Client: What is the target, and where does the antibody sit on it?

Consultant: It is a Thaumarchaeal output domain-containing protein from Hyphomicrobiales, possibly just one domain of it. The site consists mainly of strands and loops, with hydrophobic, acidic and basic side chains. Every structure and binding effect here is computed, not measured.

Client: The target sequence is: MQIEADQSVCPECGAARLVFSPVVHHMLCAYVGPQFDFAETPAGLTCPKCRRELRASEAEIVETSARCANCHAEMMVSPPAS

The starting Fv is: VH: QVQLKQSDAELVKPGASVKISCKASGYTFRYSFIHWVKQKPEQGLDWIGYITSSSGTTKYNEKFKDKVTLTADKSSSTASMHLNSLTSEDSAVYFCKRWYRFTEYWGQGTTLTVSS VL: DILMTQSHKFMSTSVGDRVSITCKASQDVGRTVAWYQQKPGRSPKVLIYSANIRNTGVPDRFTGSGSGTDFTLTISNVQSEDLTDYFCQQSYSMPSTFGVGTKLELK

Predicted complex (target, then binder):
Amino acid sequence: MQIEADQSVCPECGAARLVFSPVVHHMLCAYVGPQFDFAETPAGLTCPKCRRELRASEAEIVETSARCANCHAEMMVSPPAS
Amino acid sequence: QVQLKQSDAELVKPGASVKISCKASGYTFRYSFIHWVKQKPEQGLDWIGYITSSSGTTKYNEKFKDKVTLTADKSSSTASMHLNSLTSEDSAVYFCKRWYRFTEYWGQGTTLTVSS
Amino acid sequence: DILMTQSHKFMSTSVGDRVSITCKASQDVGRTVAWYQQKPGRSPKVLIYSANIRNTGVPDRFTGSGSGTDFTLTISNVQSEDLTDYFCQQSYSMPSTFGVGTKLELK
């Protein structure tokens, strides 16, 4: 499912509870997923696949995702027009 | 549903070049975030490298850096691996693969045969 | 490069048995090890990642253990479809490297 970056309501349930998140590629580990899949610790973000602390040189932002906090539907956000 | 569809098997002569393609499709994977792996018959796998379509970043195993060039085309959701100066040592099945959230997706493999 | 050693290229077992396949890394790789299953003519399928996390859809009879340098894939109640090849992989240090595999055969 795909939505626009300025969309405010969930297309599945209608609630205005979309939570936007960067999609992260942990390059050596090959994990790709929304940032909210990463565990937050005092030391930073921990990769859910390899369970290592994310080093800046090993990660990149590749797109944006959204999740509805009401129905938990997940969706991808269209890239902004260039 | 996510699919990685690779190009057909190739039979080529030594010294030639070849392109192996990997087309991504599916609702959640329109970007080409592709790792490549080589498997020779009856052997384990060798990690070749990866490419990301968003930044154009490539990373190569040093073993392959002079043999392989990775490219990506965002408009067609296709990653490609170019192999140059082929020898019999390049005969293998080549796979593309990607991980998304909870699992890993593999292409079906492309068999490359280099014969004199 | 980090060498991943699977000491047994072949292992014999029977349906219903418990078998353990081992993998040793040449240096500490933490828990950054995955286990793959590959059937003839097919693409590899990830069974276990991060040493002990079962991938989605993988039966409970597959378990992974270990950290540092010594890793084990254990298959309890072996089924006939399990009689195939298994590889370990480290993704701790560049380049990522694989074991040469262990083939599980009918006794």
């Amino acid at each position: 499912m795909q939505i626009e970056a300025d969309q405010s309501v969930c297309p599945e349930c209608g609630a205005a509870r979309l939570v936007f998140s960067p999609v992260v590629h942990h390059m050596l580990c090959a994990y790709v997923g929304p940032q909210f899949d990463f565990a937050e610790t005092p030391a930073g973000l921990t990769c859910p696949k390899c369970r290592r602390e994310l080093r800046a040189s090993e990660a990149e932002i590749v797109e944006t995702s959204a999740r509805c906090a009401n129905c938990h539907a997940e969706m991808m956000v269209s890239p902004p027009a260039s | 549903q996510v699919q990685l569809k690779q190009s057909d098997a190739e039979l080529v002569k030594p010294g030639a070049s070849v392109k192996i393609s990997c087309k991504a499709s599916g609702y959640t994977f329109r970007y080409s975030f592709i790792h490549w792996v080589k498997q020779k018959p009856e052997q384990g796998l060798d990690w070749i490298g990866y490419i990301t379509s968003s930044s154009g970043t490539t990373k190569y195993n040093e073993k392959f850096k002079d043999k392989v060039t990775l490219t990506a085309d965002k408009s067609s959701s296709t990653a490609s691996m170019h192999l140059n100066s082929l020898t019999s040592e390049d005969s293998a099945v080549y796979f593309c693969k990607r991980w998304y959230r909870f699992t890993e997706y593999w292409g079906q493999g492309t068999t490359l045969t280099v014969s004199s | 490069d980090i060498l991943m050693t699977q000491s047994h290229k072949f292992m014999s077992t029977s349906v219903g048995d418990r078998v353990s396949i081992t993998c040793k890394a040449s240096q500490d790789v933490g828990r950054t090890v995955a286990w793959y299953q590959q059937k003839p003519g097919r693409s590899p399928k990830v069974l276990i990642y991060s040493a002990n996390i079962r991938n989605t859809g993988v039966p409970d009879r597959f378990t992974g253990s270990g950290s540092g340098t010594d890793f084990t894939l254990t298959i309890s109640n072996v089924q006939s479809e399990d009689l195939t090849d298994y590889f370990c992989q480290q993704s701790y240090s560049m380049p990522s490297t694989f074991g040469v595999g262990t083939k599980l055969e009918l006794k």

Consultant: Numbering runs sequentially along each chain. Antibody residues carry VH or VL, and all others are the target's.

Client: Is the variant with VH tyrosine 31 to proline and VH phenylalanine 33 to leucine predicted to bind less well than the starting design?

Consultant: No, it is predicted to bind better and becomes the running best. In CDR-H1, VH Pro31 gives up the tyrosine's contact with Glu63, and VH position 33 switches from Val62 to His25. VH Thr52 and VH Ser54 now reach Val62, so the smaller side chains may let CDR-H2 settle closer.

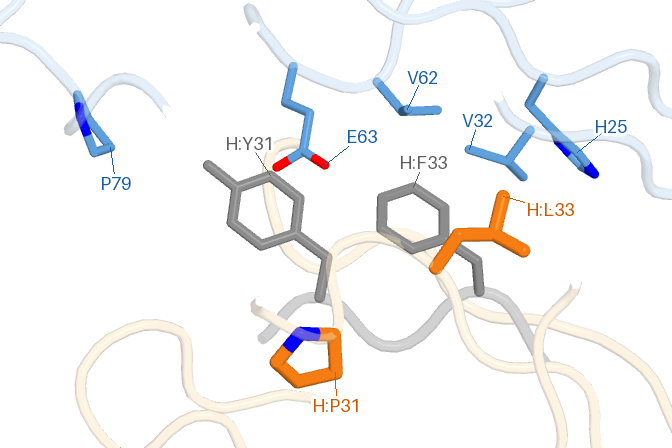
VH tyrosine 31 to proline and phenylalanine 33 to leucine near target His25, Val62 and Glu63, with old side chains gray, new ones orange and target residues blue. The close-ups each come from a single predicted structure, whose polar contacts are dashed; some don't hold up in repeat predictions, and the text doesn't count them.

Client: With VH threonine 52 to leucine and VH tryptophan 99 to glutamate, is the modelled binder stronger or weaker?

Consultant: Much stronger, and both substitutions carry forward. VH Leu52 in CDR-H2 covers His25, Val32 and Val62, where threonine reaches only Val62. In CDR-H3, VH Glu99 replaces the tryptophan's packing against Tyr31 and Lys49 with a salt bridge to Lys49. Hydrophobic burial and charge pairing may both help, but they arrive together and the pose shifts.

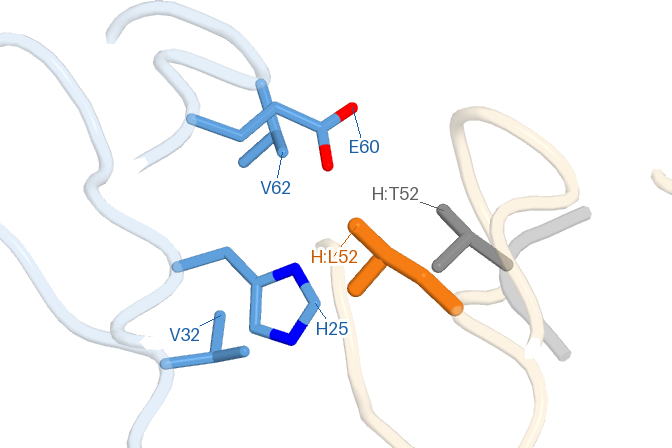
VH threonine 52 to leucine near target His25, Val32 and Val62, with the old binder laid onto the new pose.

Client: Predict the consequence of VH serine 55 to arginine and VL methionine 94 to leucine for target engagement.

Consultant: Probably no change, so the running best stays. VH Arg55 gains packing on Val62 and a hydrogen bond to the Ile61 backbone. In CDR-L3, VL Leu94 loses the methionine's backbone hydrogen bond with Leu28 and its packing on Cys29 and Ala30. The effects may cancel.

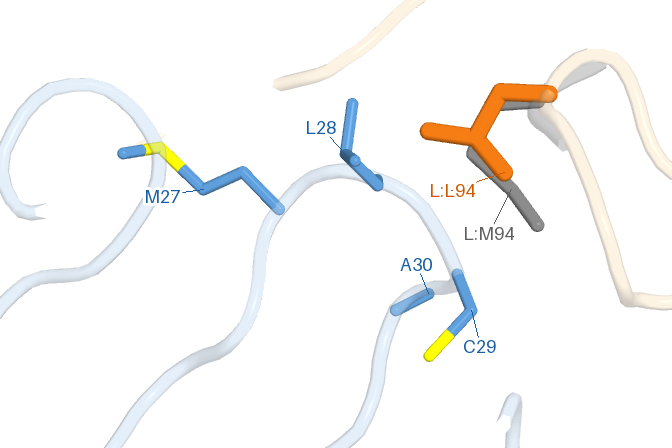
VL methionine 94 to leucine near target Leu28, Cys29 and Ala30.

Client: Do VH proline 31 to phenylalanine and VL serine 91 to glycine weaken predicted binding?

Consultant: No, it holds level, and neither is kept. VH Phe31 retains the proline's contacts in this pose, Val23, Glu63 and Met76, and adds Ser65, while VH Phe29 leaves Met76. VL position 91 only grazes Cys29 and Lys49 either way.

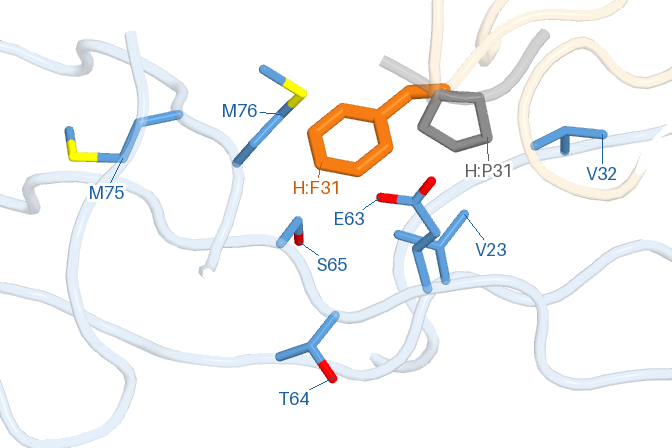
VH proline 31 to phenylalanine near target Val23, Glu63, Ser65 and Met76.

Client: Should I expect a stronger or weaker binder from VH proline 31 to alanine and VL serine 93 to isoleucine?

Consultant: Neither; the prediction is equivalent, so the running best stands. VH Ala31 loses Val23 and Met76, but its backbone hydrogen-bonds to Glu63, perhaps in compensation. VL position 93 just brushes Leu28 and Arg52 with either side chain.

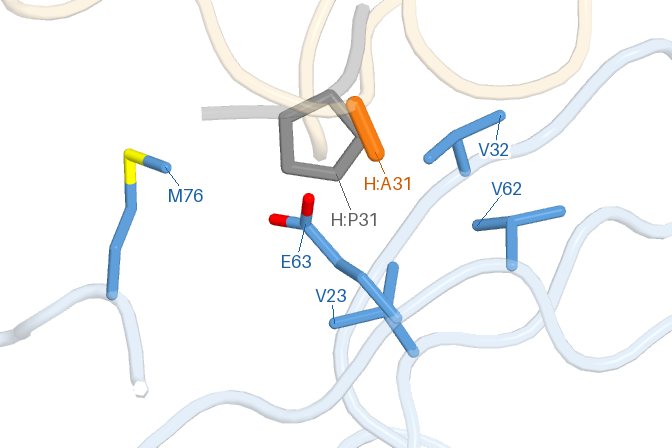
VH proline 31 to alanine near target Val23, Glu63 and Met76.

Client: What do VH arginine 30 to glutamate and VL tyrosine 92 to phenylalanine do to engagement?

Consultant: They probably strengthen it, and this candidate becomes the running best. VH position 30 trades a salt bridge with Glu74 for packing on Met76. VL Phe92 keeps the tyrosine's packing on Cys50 and Arg52 and its backbone hydrogen bond to Arg52. These contacts do not readily explain the gain.

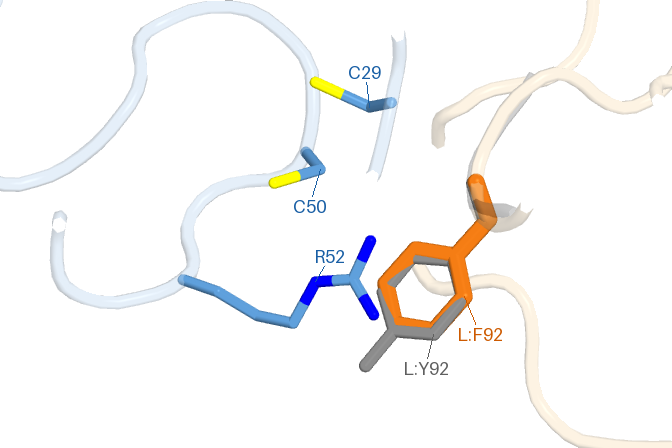
VL tyrosine 92 to phenylalanine near target Cys50 and Arg52.

Client: Is the variant with VH proline 31 to valine and VH phenylalanine 102 to glycine expected to bind less well?

Consultant: Yes, less well in the model, so it is dropped. VH Val31 keeps most of the proline's contacts, losing Val62. VH Gly102 cannot replace the ring lying against Tyr31, Pro48 and Lys49. That lost packing is the likelier cause, though it is not isolated.

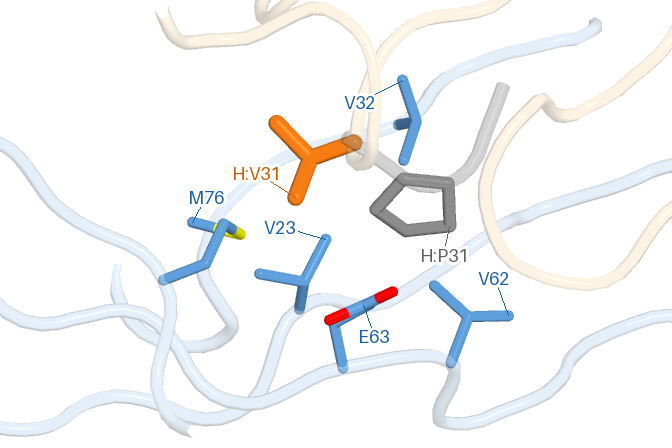
VH proline 31 to valine near target Val23, Val62, Glu63 and Met76.

Client: Which describes VH phenylalanine 29 to leucine with VH arginine 101 to phenylalanine, stronger or weaker?

Consultant: Weaker, by prediction, and it is set aside. VH Leu29 loses the ring's contacts with Gln2 and Met76. VH Phe101 keeps the backbone hydrogen bond with Val32 and packing on Tyr31, but cannot form the arginine's salt bridges to Asp37 and Glu74. Either loss could matter.

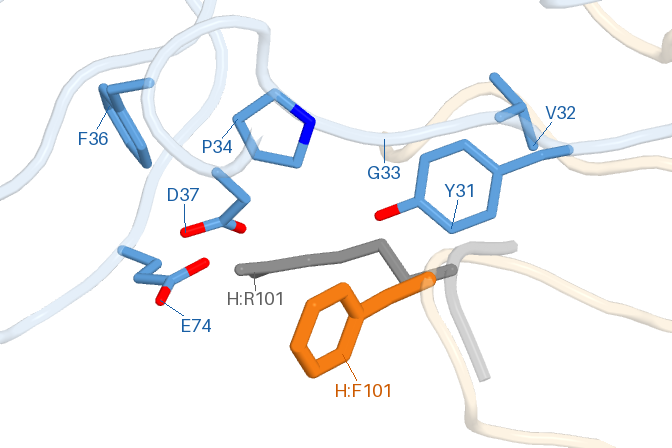
VH arginine 101 to phenylalanine near target Tyr31, Val32, Asp37 and Glu74.

Client: Predict the effect of VH tyrosine 50 to leucine and VH arginine 101 to tyrosine.

Consultant: Probably far weaker engagement, so neither is kept. The model finds no reliable placement, leaving the new contacts unknown. Leucine lacks the hydroxyl and ring that VH Tyr50 offers His25 and Ala30, and VH position 101 again loses its charge. Disturbing both sites at once may be too much.

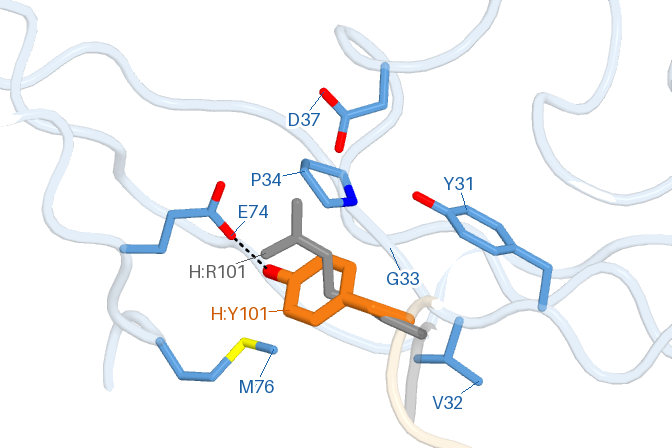
VH arginine 101 to tyrosine near target Tyr31, Asp37 and Glu74.

Client: Do VH threonine 57 to asparagine and VL phenylalanine 92 to valine lower predicted binding?

Consultant: No, it is about the same, and the running best remains. VH Asn57 preserves the hydrogen bond to Glu60. VL Val92 loses packing on Cys50 and Arg52 but keeps the backbone hydrogen bond, suggesting the ring is dispensable.

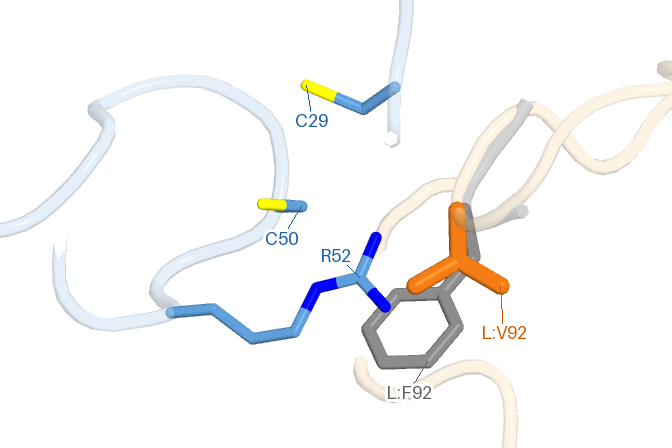
VL phenylalanine 92 to valine near target Cys50 and Arg52.

Client: Is the binder stronger or weaker with VH leucine 33 to valine and VH arginine 101 to serine?

Consultant: It is computed to be weaker and is discarded. VH Val33 still contacts Ala30 and Val32. VH Ser101 hydrogen-bonds to Tyr31 and Asp37, yet both salt bridges and the Pro34 packing disappear. A small neutral group seems a poor substitute for a long cation here, though contacts also shift elsewhere.

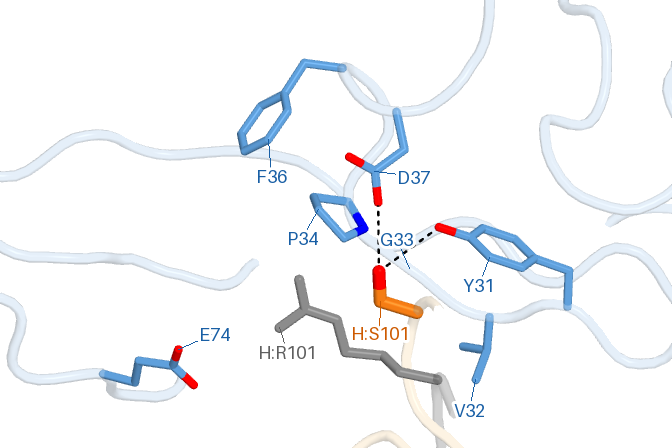
VH arginine 101 to serine near target Tyr31, Pro34, Asp37 and Glu74.

Client: What follows from VL threonine 32 to valine and VL serine 93 to isoleucine?

Consultant: Probably no change in engagement, so neither carries forward. In CDR-L1, VL Val32 loses a hydrogen bond to the Lys49 backbone, keeps packing on that residue and adds Cys50, apparently an even trade. VL Ile93 stays peripheral.

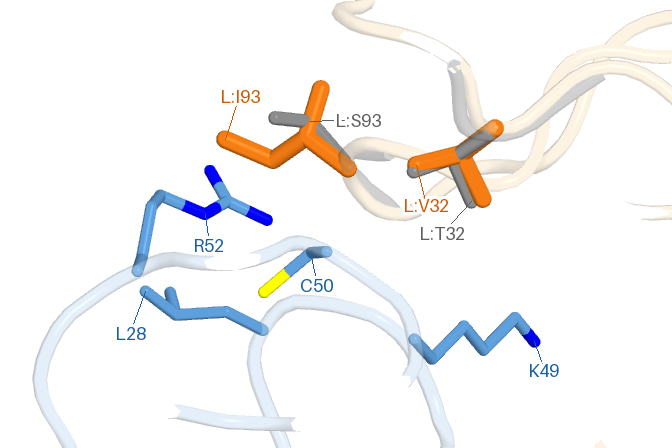
VL threonine 32 to valine and serine 93 to isoleucine near target Leu28, Lys49, Cys50 and Arg52.

Client: Does the variant with VL phenylalanine 92 to tyrosine and VL serine 93 to isoleucine bind less well in the model?

Consultant: No, just as well by prediction, and the running best stays. Contacts at both positions are unchanged. Since restoring the hydroxyl has no evident cost, the earlier gain may owe more to VH Glu30.

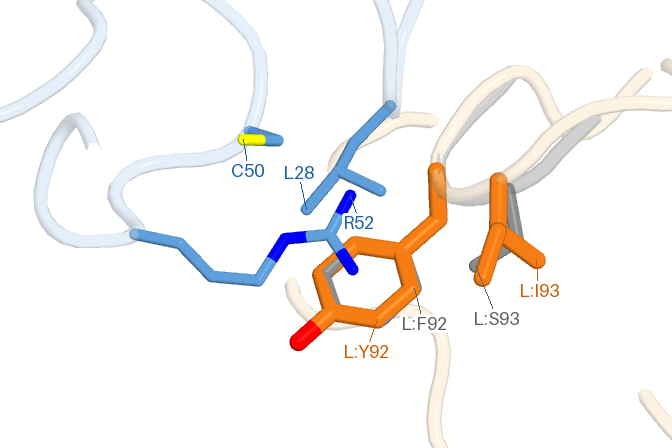
VL phenylalanine 92 to tyrosine and serine 93 to isoleucine near target Leu28, Cys50 and Arg52.

Client: Do VH serine 54 to lysine and VH threonine 57 to tyrosine give a stronger or weaker binder?

Consultant: Neither; predicted binding is equivalent, and they are not kept. VH Lys54 forms a salt bridge with Glu63, but framework VH Lys74 loses its own, so the pairing merely changes hands. VH Tyr57 exchanges the Glu60 hydrogen bond for packing on His25 and Met27.

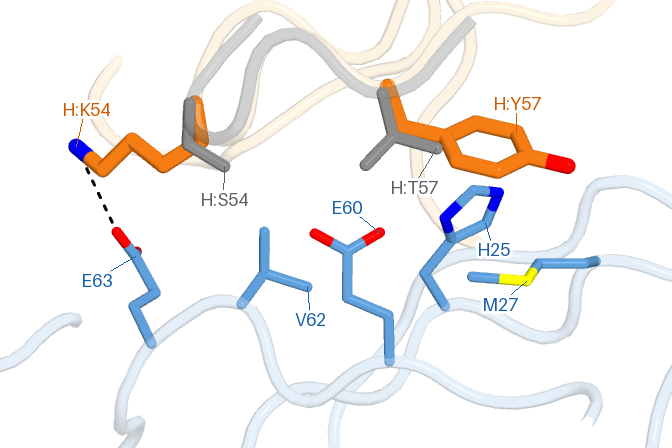
VH serine 54 to lysine and threonine 57 to tyrosine near target His25, Met27, Glu60 and Glu63.

Client: Predict the consequence of VH serine 54 to valine and VL phenylalanine 92 to serine.

Consultant: Probably no change, so the running best holds. VH Val54 adds Val62 to the existing Glu63 contact. VL Ser92 gives up the ring's packing but hydrogen-bonds to Arg52 through both backbone and side chain, which may compensate.

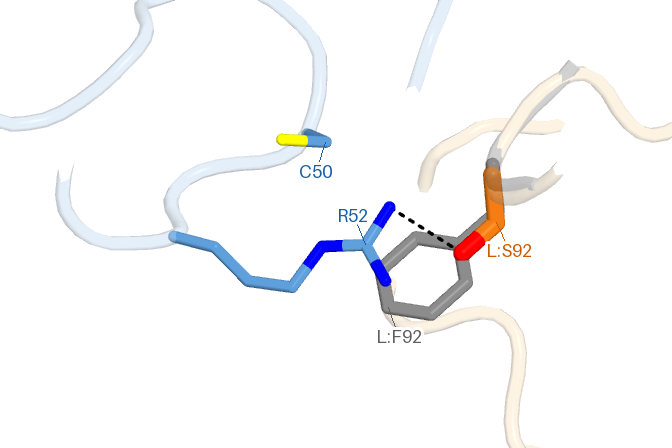
VL phenylalanine 92 to serine near target Cys50 and Arg52.

Client: Which design is best overall?

Consultant: The one combining VH Glu30, Pro31, Leu33, Leu52 and Glu99 with VL Phe92. Its modelled interface is confident, and it is predicted to bind far better than the start.

Its sequence is: VH: QVQLKQSDAELVKPGASVKISCKASGYTFEPSLIHWVKQKPEQGLDWIGYILSSSGTTKYNEKFKDKVTLTADKSSSTASMHLNSLTSEDSAVYFCKREYRFTEYWGQGTTLTVSS VL: DILMTQSHKFMSTSVGDRVSITCKASQDVGRTVAWYQQKPGRSPKVLIYSANIRNTGVPDRFTGSGSGTDFTLTISNVQSEDLTDYFCQQSFSMPSTFGVGTKLELK

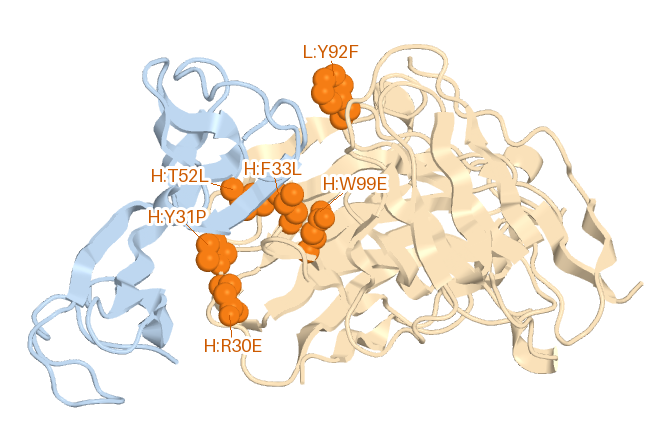
The whole final complex, with the target pale blue, the binder pale orange and side chains that differ from the start as orange spheres.

Client: So what does this target want from a binder?

Consultant: The predictions favor hydrophobic packing flanked by matched charges: leucines at VH 33 and 52 over Ala30, Val32, His25 and Val62, a glutamate at VH 99 facing Lys49, and an arginine at VH 101 bridging Asp37 and Glu74. They also favor glutamate at VH 30 and keeping the aromatic rings at VH 29, 50 and 102. VH 54 and 57 and VL 92 and 93 tolerate varied side chains without gain. Substitutions come in pairs, so individual credit is inferred, but the predictions argue against stripping those rings and, most consistently, against removing the positive charge at VH 101.